User: The target is a bacterial group 2 Ig-like protein from Prevotellaceae, possibly just one domain of it.

Target sequence: MKTKVFFKSTAVAVCCLTSFAFASCSKNDDTPPISHLTFDKNKVELAEGNKVTVKVGGGVEPYKVTTGDAKIATATVEKNVITITGVKKGGTVINVSDKNKKSGIVTVVVKDAASALTFDKPTVTLAINKTEQVTVKGGTGPYMAVVQTPTVASAEVKGNVITVKGLKTGATTITVNDKNKNVGTIAVTIK

Starting design: SEEEDALVLRIERYYNDRMEELKERMMDGGDPSEEEMRRLQREYNELNLRLPLFEEAVEARRAQ

How does this minibinder sit?

Model: All structures and binding effects here are computed estimates, untested by experiment. The binder lays two helices against the target. On helix 1, L9 rests on the target's T38, D40 and K55 to G57. The binder's K23, M26, M27 and, from helix 2, Y44 gather around target M144. In the connecting loop, G30 and D31 engage target K179. Helix 2 also hydrogen-bonds to the target's strand backbone through Q41, N45 and N48. Each step is compared with the incumbent, the best design so far.

User: Is R10L, in helix 1, predicted to be bad news for binding?

Model: Yes, the prediction is worse. R10 only grazes target T38, and leucine settles against it. Elsewhere, binder M27 loses contact with target K179, and binder R38 nears the like-charged target K158. Those changes may outweigh the added packing.

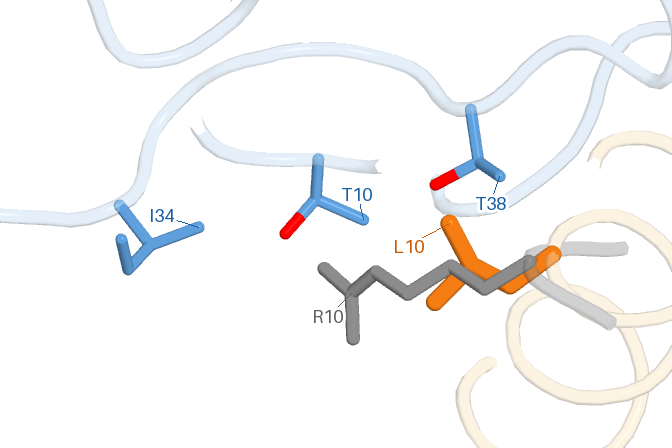
R10L near target T10, I34 and T38, with the old side chain gray, the new one orange and target residues blue. The close-ups each come from a single predicted structure, whose polar contacts are dashed; the description keeps to bonds found in a majority of the models.

User: Is the variant with E20L in helix 1 and N48D and L49F in helix 2 a stronger binder in the model?

Model: No, it is predicted to be weaker. L20 trades an acidic neighbor, target E45, for contact with target K43. D48 touches target V146 but loses the hydrogen bond to the V147 backbone, and F49 keeps target P150 but not T151. The pose shifts, breaking binder D28's salt bridge to target K181. No single mutation can be blamed.

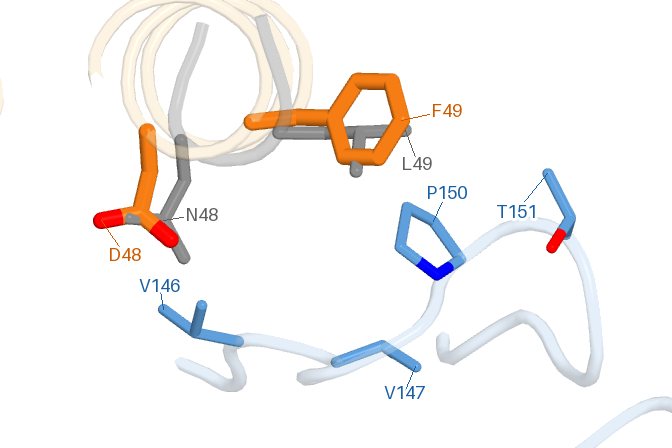
L49F and N48D beside target V146, V147, P150 and T151.

User: Can the R38E variant, changed in helix 2, out-bind the incumbent?

Model: Yes, it is predicted to. Both side chains only brush target V157 and K158, but an acid plausibly suits that lysine better than another positive charge does. Binder Q41 also gains packing on target A145, and binder N48 on target P150. R38E is carried forward.

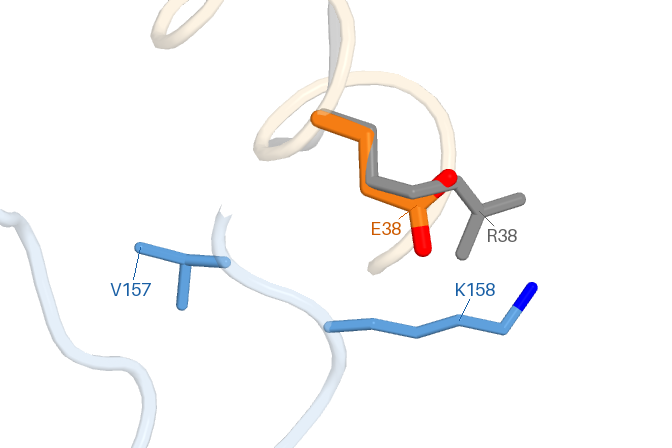
R38E near target V157 and K158.

User: Tell me if M26I, in helix 1, compromises predicted binding.

Model: Yes, severely. M26 lies against target M144, whereas the isoleucine variant has no reliable docked position. Both residues are hydrophobic, so shape may be the issue: isoleucine is shorter and branches near the backbone.

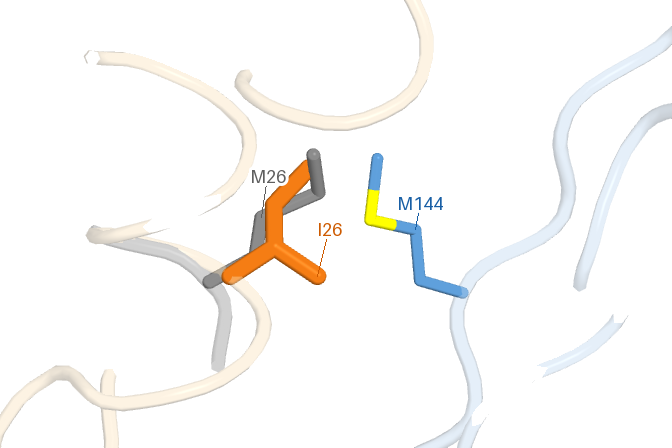
M26I by target M144, with the variant overlaid on the earlier pose.

User: Would you expect M37Y, in helix 2, to help this binder engage the target?

Model: No, it should hinder engagement greatly. Tyrosine keeps methionine's contact with target P142 and adds a hydrogen bond to the target's Y143 backbone. But the binder shifts, and its M27, G30 and D31 all let go of target K179. The ring seems to be accommodated at the expense of that anchor.

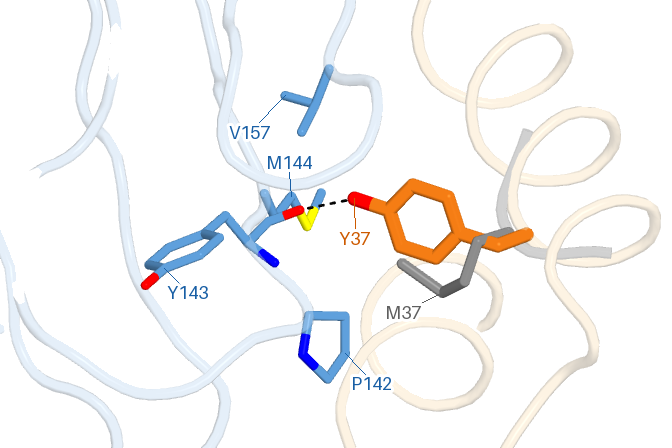
M37Y among target P142, Y143, M144 and V157, with the old binder overlaid on the new pose.

User: Does the model treat Y44D, in helix 2, as bad news?

Model: Yes, very bad news. Y44 covers target M144 and V146, and with aspartate no convincing complex forms. A short, charged side chain probably cannot replace a broad ring on this hydrophobic patch.

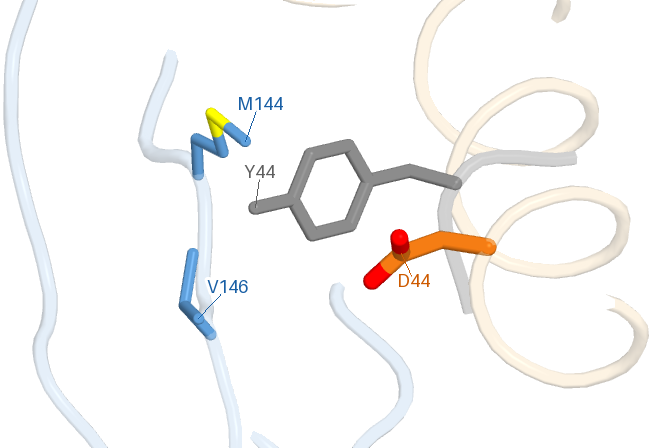
Y44D by target M144 and V146, with the variant overlaid on the earlier pose.

User: Is the N48M variant a stronger binder?

Model: No, it is predicted to be far weaker. Binder N48 hydrogen-bonds to the target's V147 backbone and touches P150, while methionine leaves the binder's placement uncertain. The amide may help align helix 2, using a hydrogen-bond donor that methionine's side chain lacks.

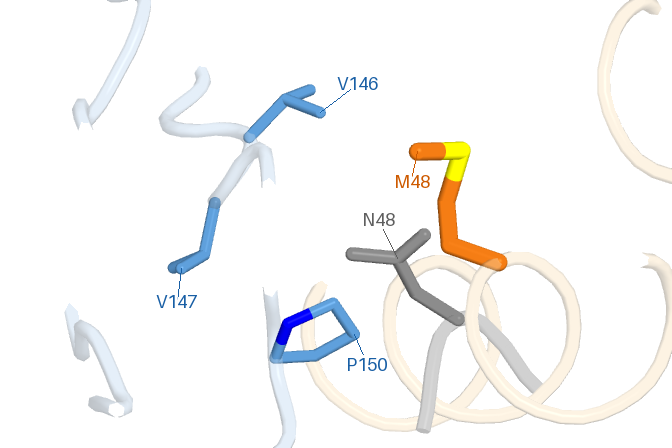
N48M near target V146, V147 and P150.

User: Can the M27Q variant, changed in helix 1, out-bind the incumbent?

Model: No, it falls far short in the prediction. M27 spans target M144, N177, D178 and K179, but glutamine keeps only M144 and N177. As the pose moves, binder G30 and D31 lose target K179, and binder Y44 leaves target M144. The lengths are similar, so methionine's nonpolar character may be what holds this region together.

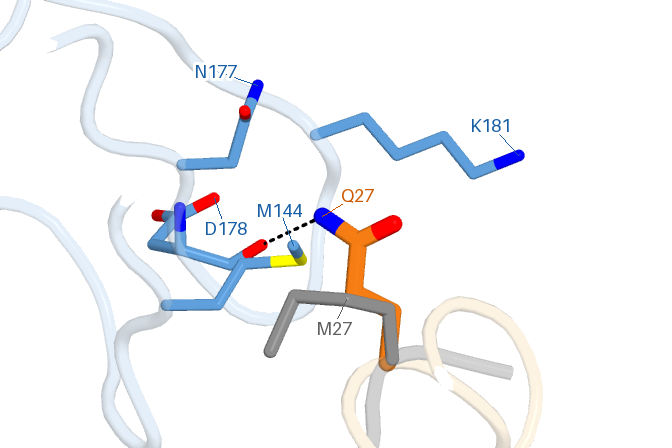
M27Q among target M144, N177, D178 and K181, with the old binder overlaid on the new pose.

User: Tell me if L9E, in helix 1, compromises binding.

Model: Yes, predicted binding is compromised. Leucine nestles against target T38, D40 and K55 to G57, while glutamate finds no lasting partner. The binder shifts, its E12 loses the salt bridge to target K55, and its R13 leaves target D40. This site appears to favor nonpolar packing over an acid.

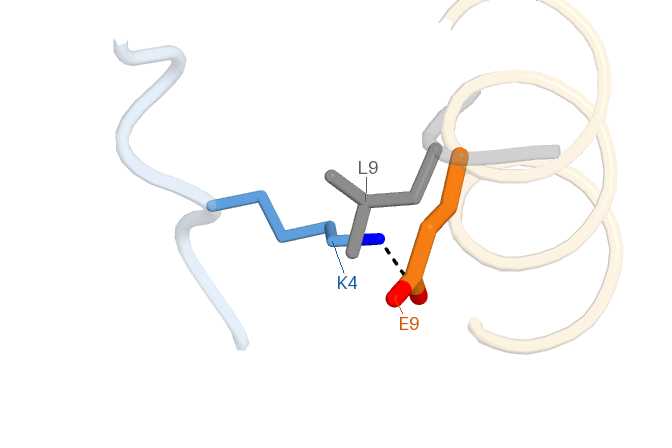
L9E with target K4, with the old binder overlaid on the new pose.

User: Would you expect N48L to help the binder engage?

Model: No, it should hinder it badly. The binder again has no dependable pose in which to replace N48's contacts with target V147 and P150. Leucine is close to asparagine in size, which points to the missing hydrogen bond more than to bulk. The aspartate variant also loses that bond, though alongside other mutations.

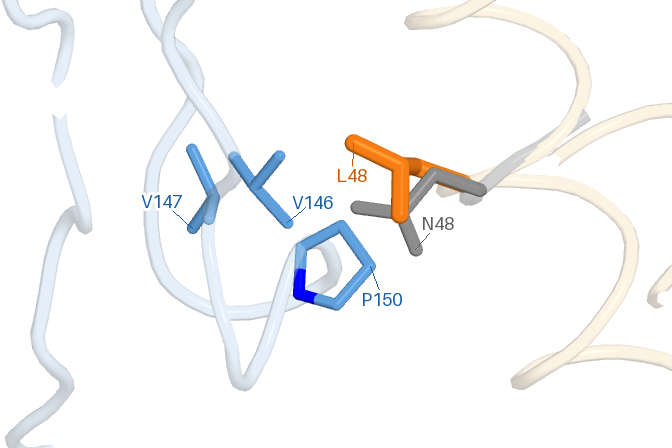
N48L near target V146, V147 and P150, with the variant overlaid on the earlier pose.

User: Are M27Y, D31Q and E38Q together bad news for binding?

Model: Yes, the prediction is far worse, with no trustworthy pose. They replace the methionine lying between target M144 and K179, the loop acid paired with K179, and the acid near target K158. Added bulk or lost charge could be responsible, but the effects cannot be separated.

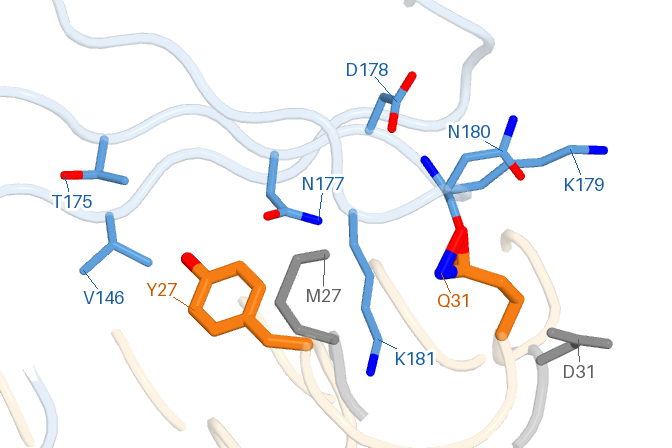
M27Y and D31Q with target V146, T175 and N177 to K181.

User: Is the K23R variant, changed in helix 1, a stronger binder?

Model: Yes, it is predicted to be stronger. Arginine retains lysine's packing on target M144 and adds a salt bridge to target E45. Its longer reach likely allows that pairing, which seems to outweigh approaching the positive target K181. K23R joins the incumbent.

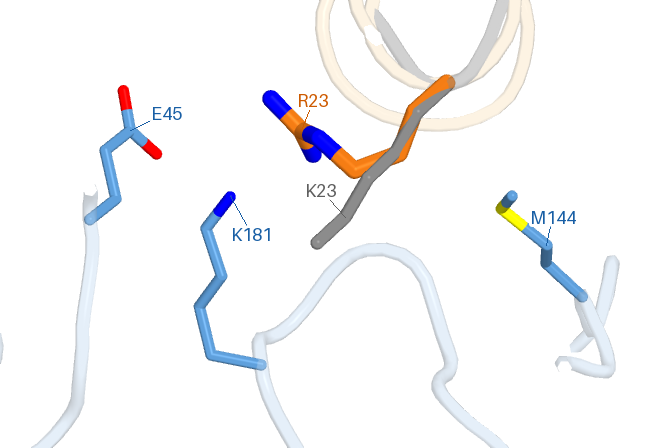
K23R with target E45, M144 and K181, with the old binder overlaid on the new pose.

User: Can the variant with L9F and Y15F in helix 1 and P52H in helix 2 out-bind the incumbent?

Model: Yes, in the model it can. F9 stays on target K55 to G57 but leaves T38 and D40. Position 15 has no persistent target contact either way. H52 keeps proline's contact with target P150 and adds a hydrogen bond to the Q148 backbone, and removing proline may also steady the helix. Binder E56 gains a hydrogen bond to target T151, and binder E38 now rests on target K158. The mutations are carried forward together, with no individual credit.

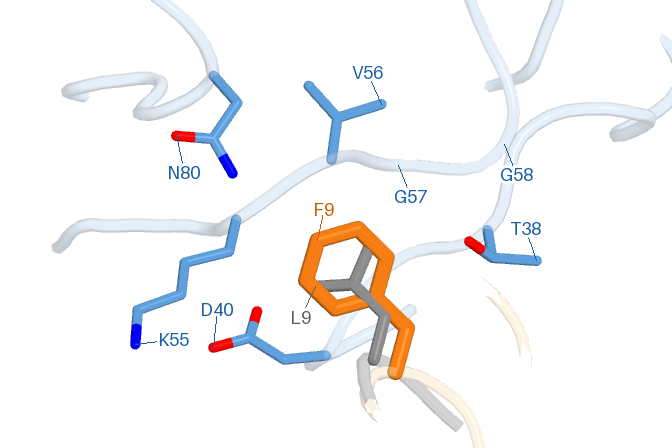
L9F with target T38, D40, K55 to G58 and N80.

User: Tell me if E56K, in helix 2, compromises binding.

Model: No, predicted binding is about the same. Lysine gives up the hydrogen bond to target T151 and finds no stable replacement. That bond may matter little, or new contacts, such as binder H52 on target T149, may compensate. The incumbent keeps E56.

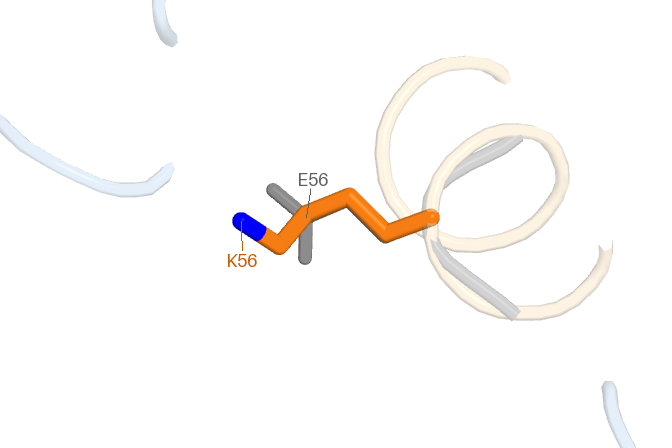
E56K, with the old binder overlaid on the new pose and no target residue close enough to draw.

User: Would you expect H52Y to help the binder engage?

Model: No, predicted engagement seems essentially unaffected. Tyrosine exchanges the hydrogen bond to the target's Q148 backbone for packing along T149, P150 and T151. The pose shifts, and binder E56 loses target T151. Broader packing may offset the lost bonds, and H52 stays.

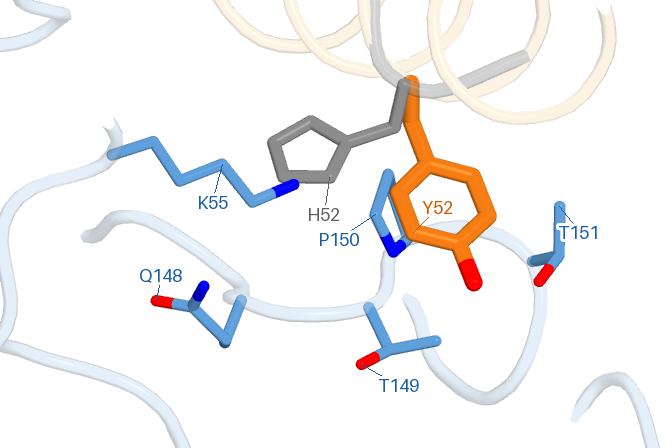
H52Y with target K55 and Q148 to T151, with the old binder overlaid on the new pose.

User: Which design is best overall?

Model: The one carrying L9F, Y15F, K23R, R38E and P52H. Its interface is confidently modeled, and its predicted binding is far better than the starting design's.

Final design: SEEEDALVFRIERYFNDRMEELRERMMDGGDPSEEEMERLQREYNELNLRLHLFEEAVEARRAQ

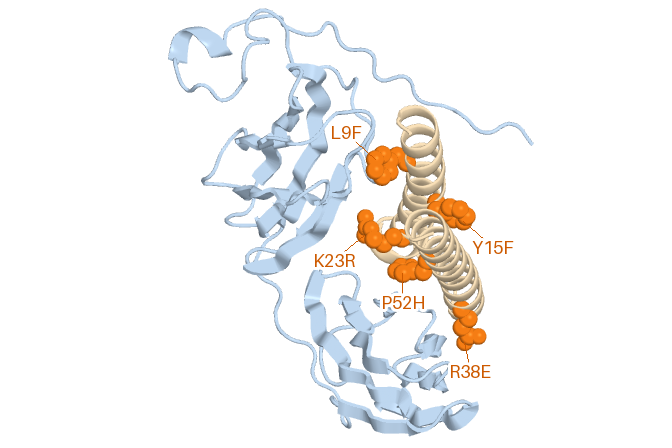
The final complex, with the target pale blue, the binder pale orange and side chains that differ from the start as orange spheres.

User: What does this target want from a binder?

Model: The predictions favor a close-fitting hydrophobic cluster around target M144, built from binder M26, M27 and Y44. They also favor keeping binder G30 and D31 on target K179, with M37 against target P142, and the amide of binder N48 on the target's V147 backbone. Binder Q41 and N45 make backbone hydrogen bonds too, but are not varied here.

Around that core, they favor a nonpolar leucine or phenylalanine at binder position 9, arginine at 23 to reach target E45, and glutamate at 38 near target K158. The binder's position 52 accepts histidine or tyrosine, and 56 tolerates either charge.

On the binder, they argue against isoleucine at 26, glutamine at 27, tyrosine at 37, acids at 9 or 44, and hydrophobic replacements at 48. A new contact, as with R10L or M37Y, brings no predicted gain here when the hold on target K179 loosens.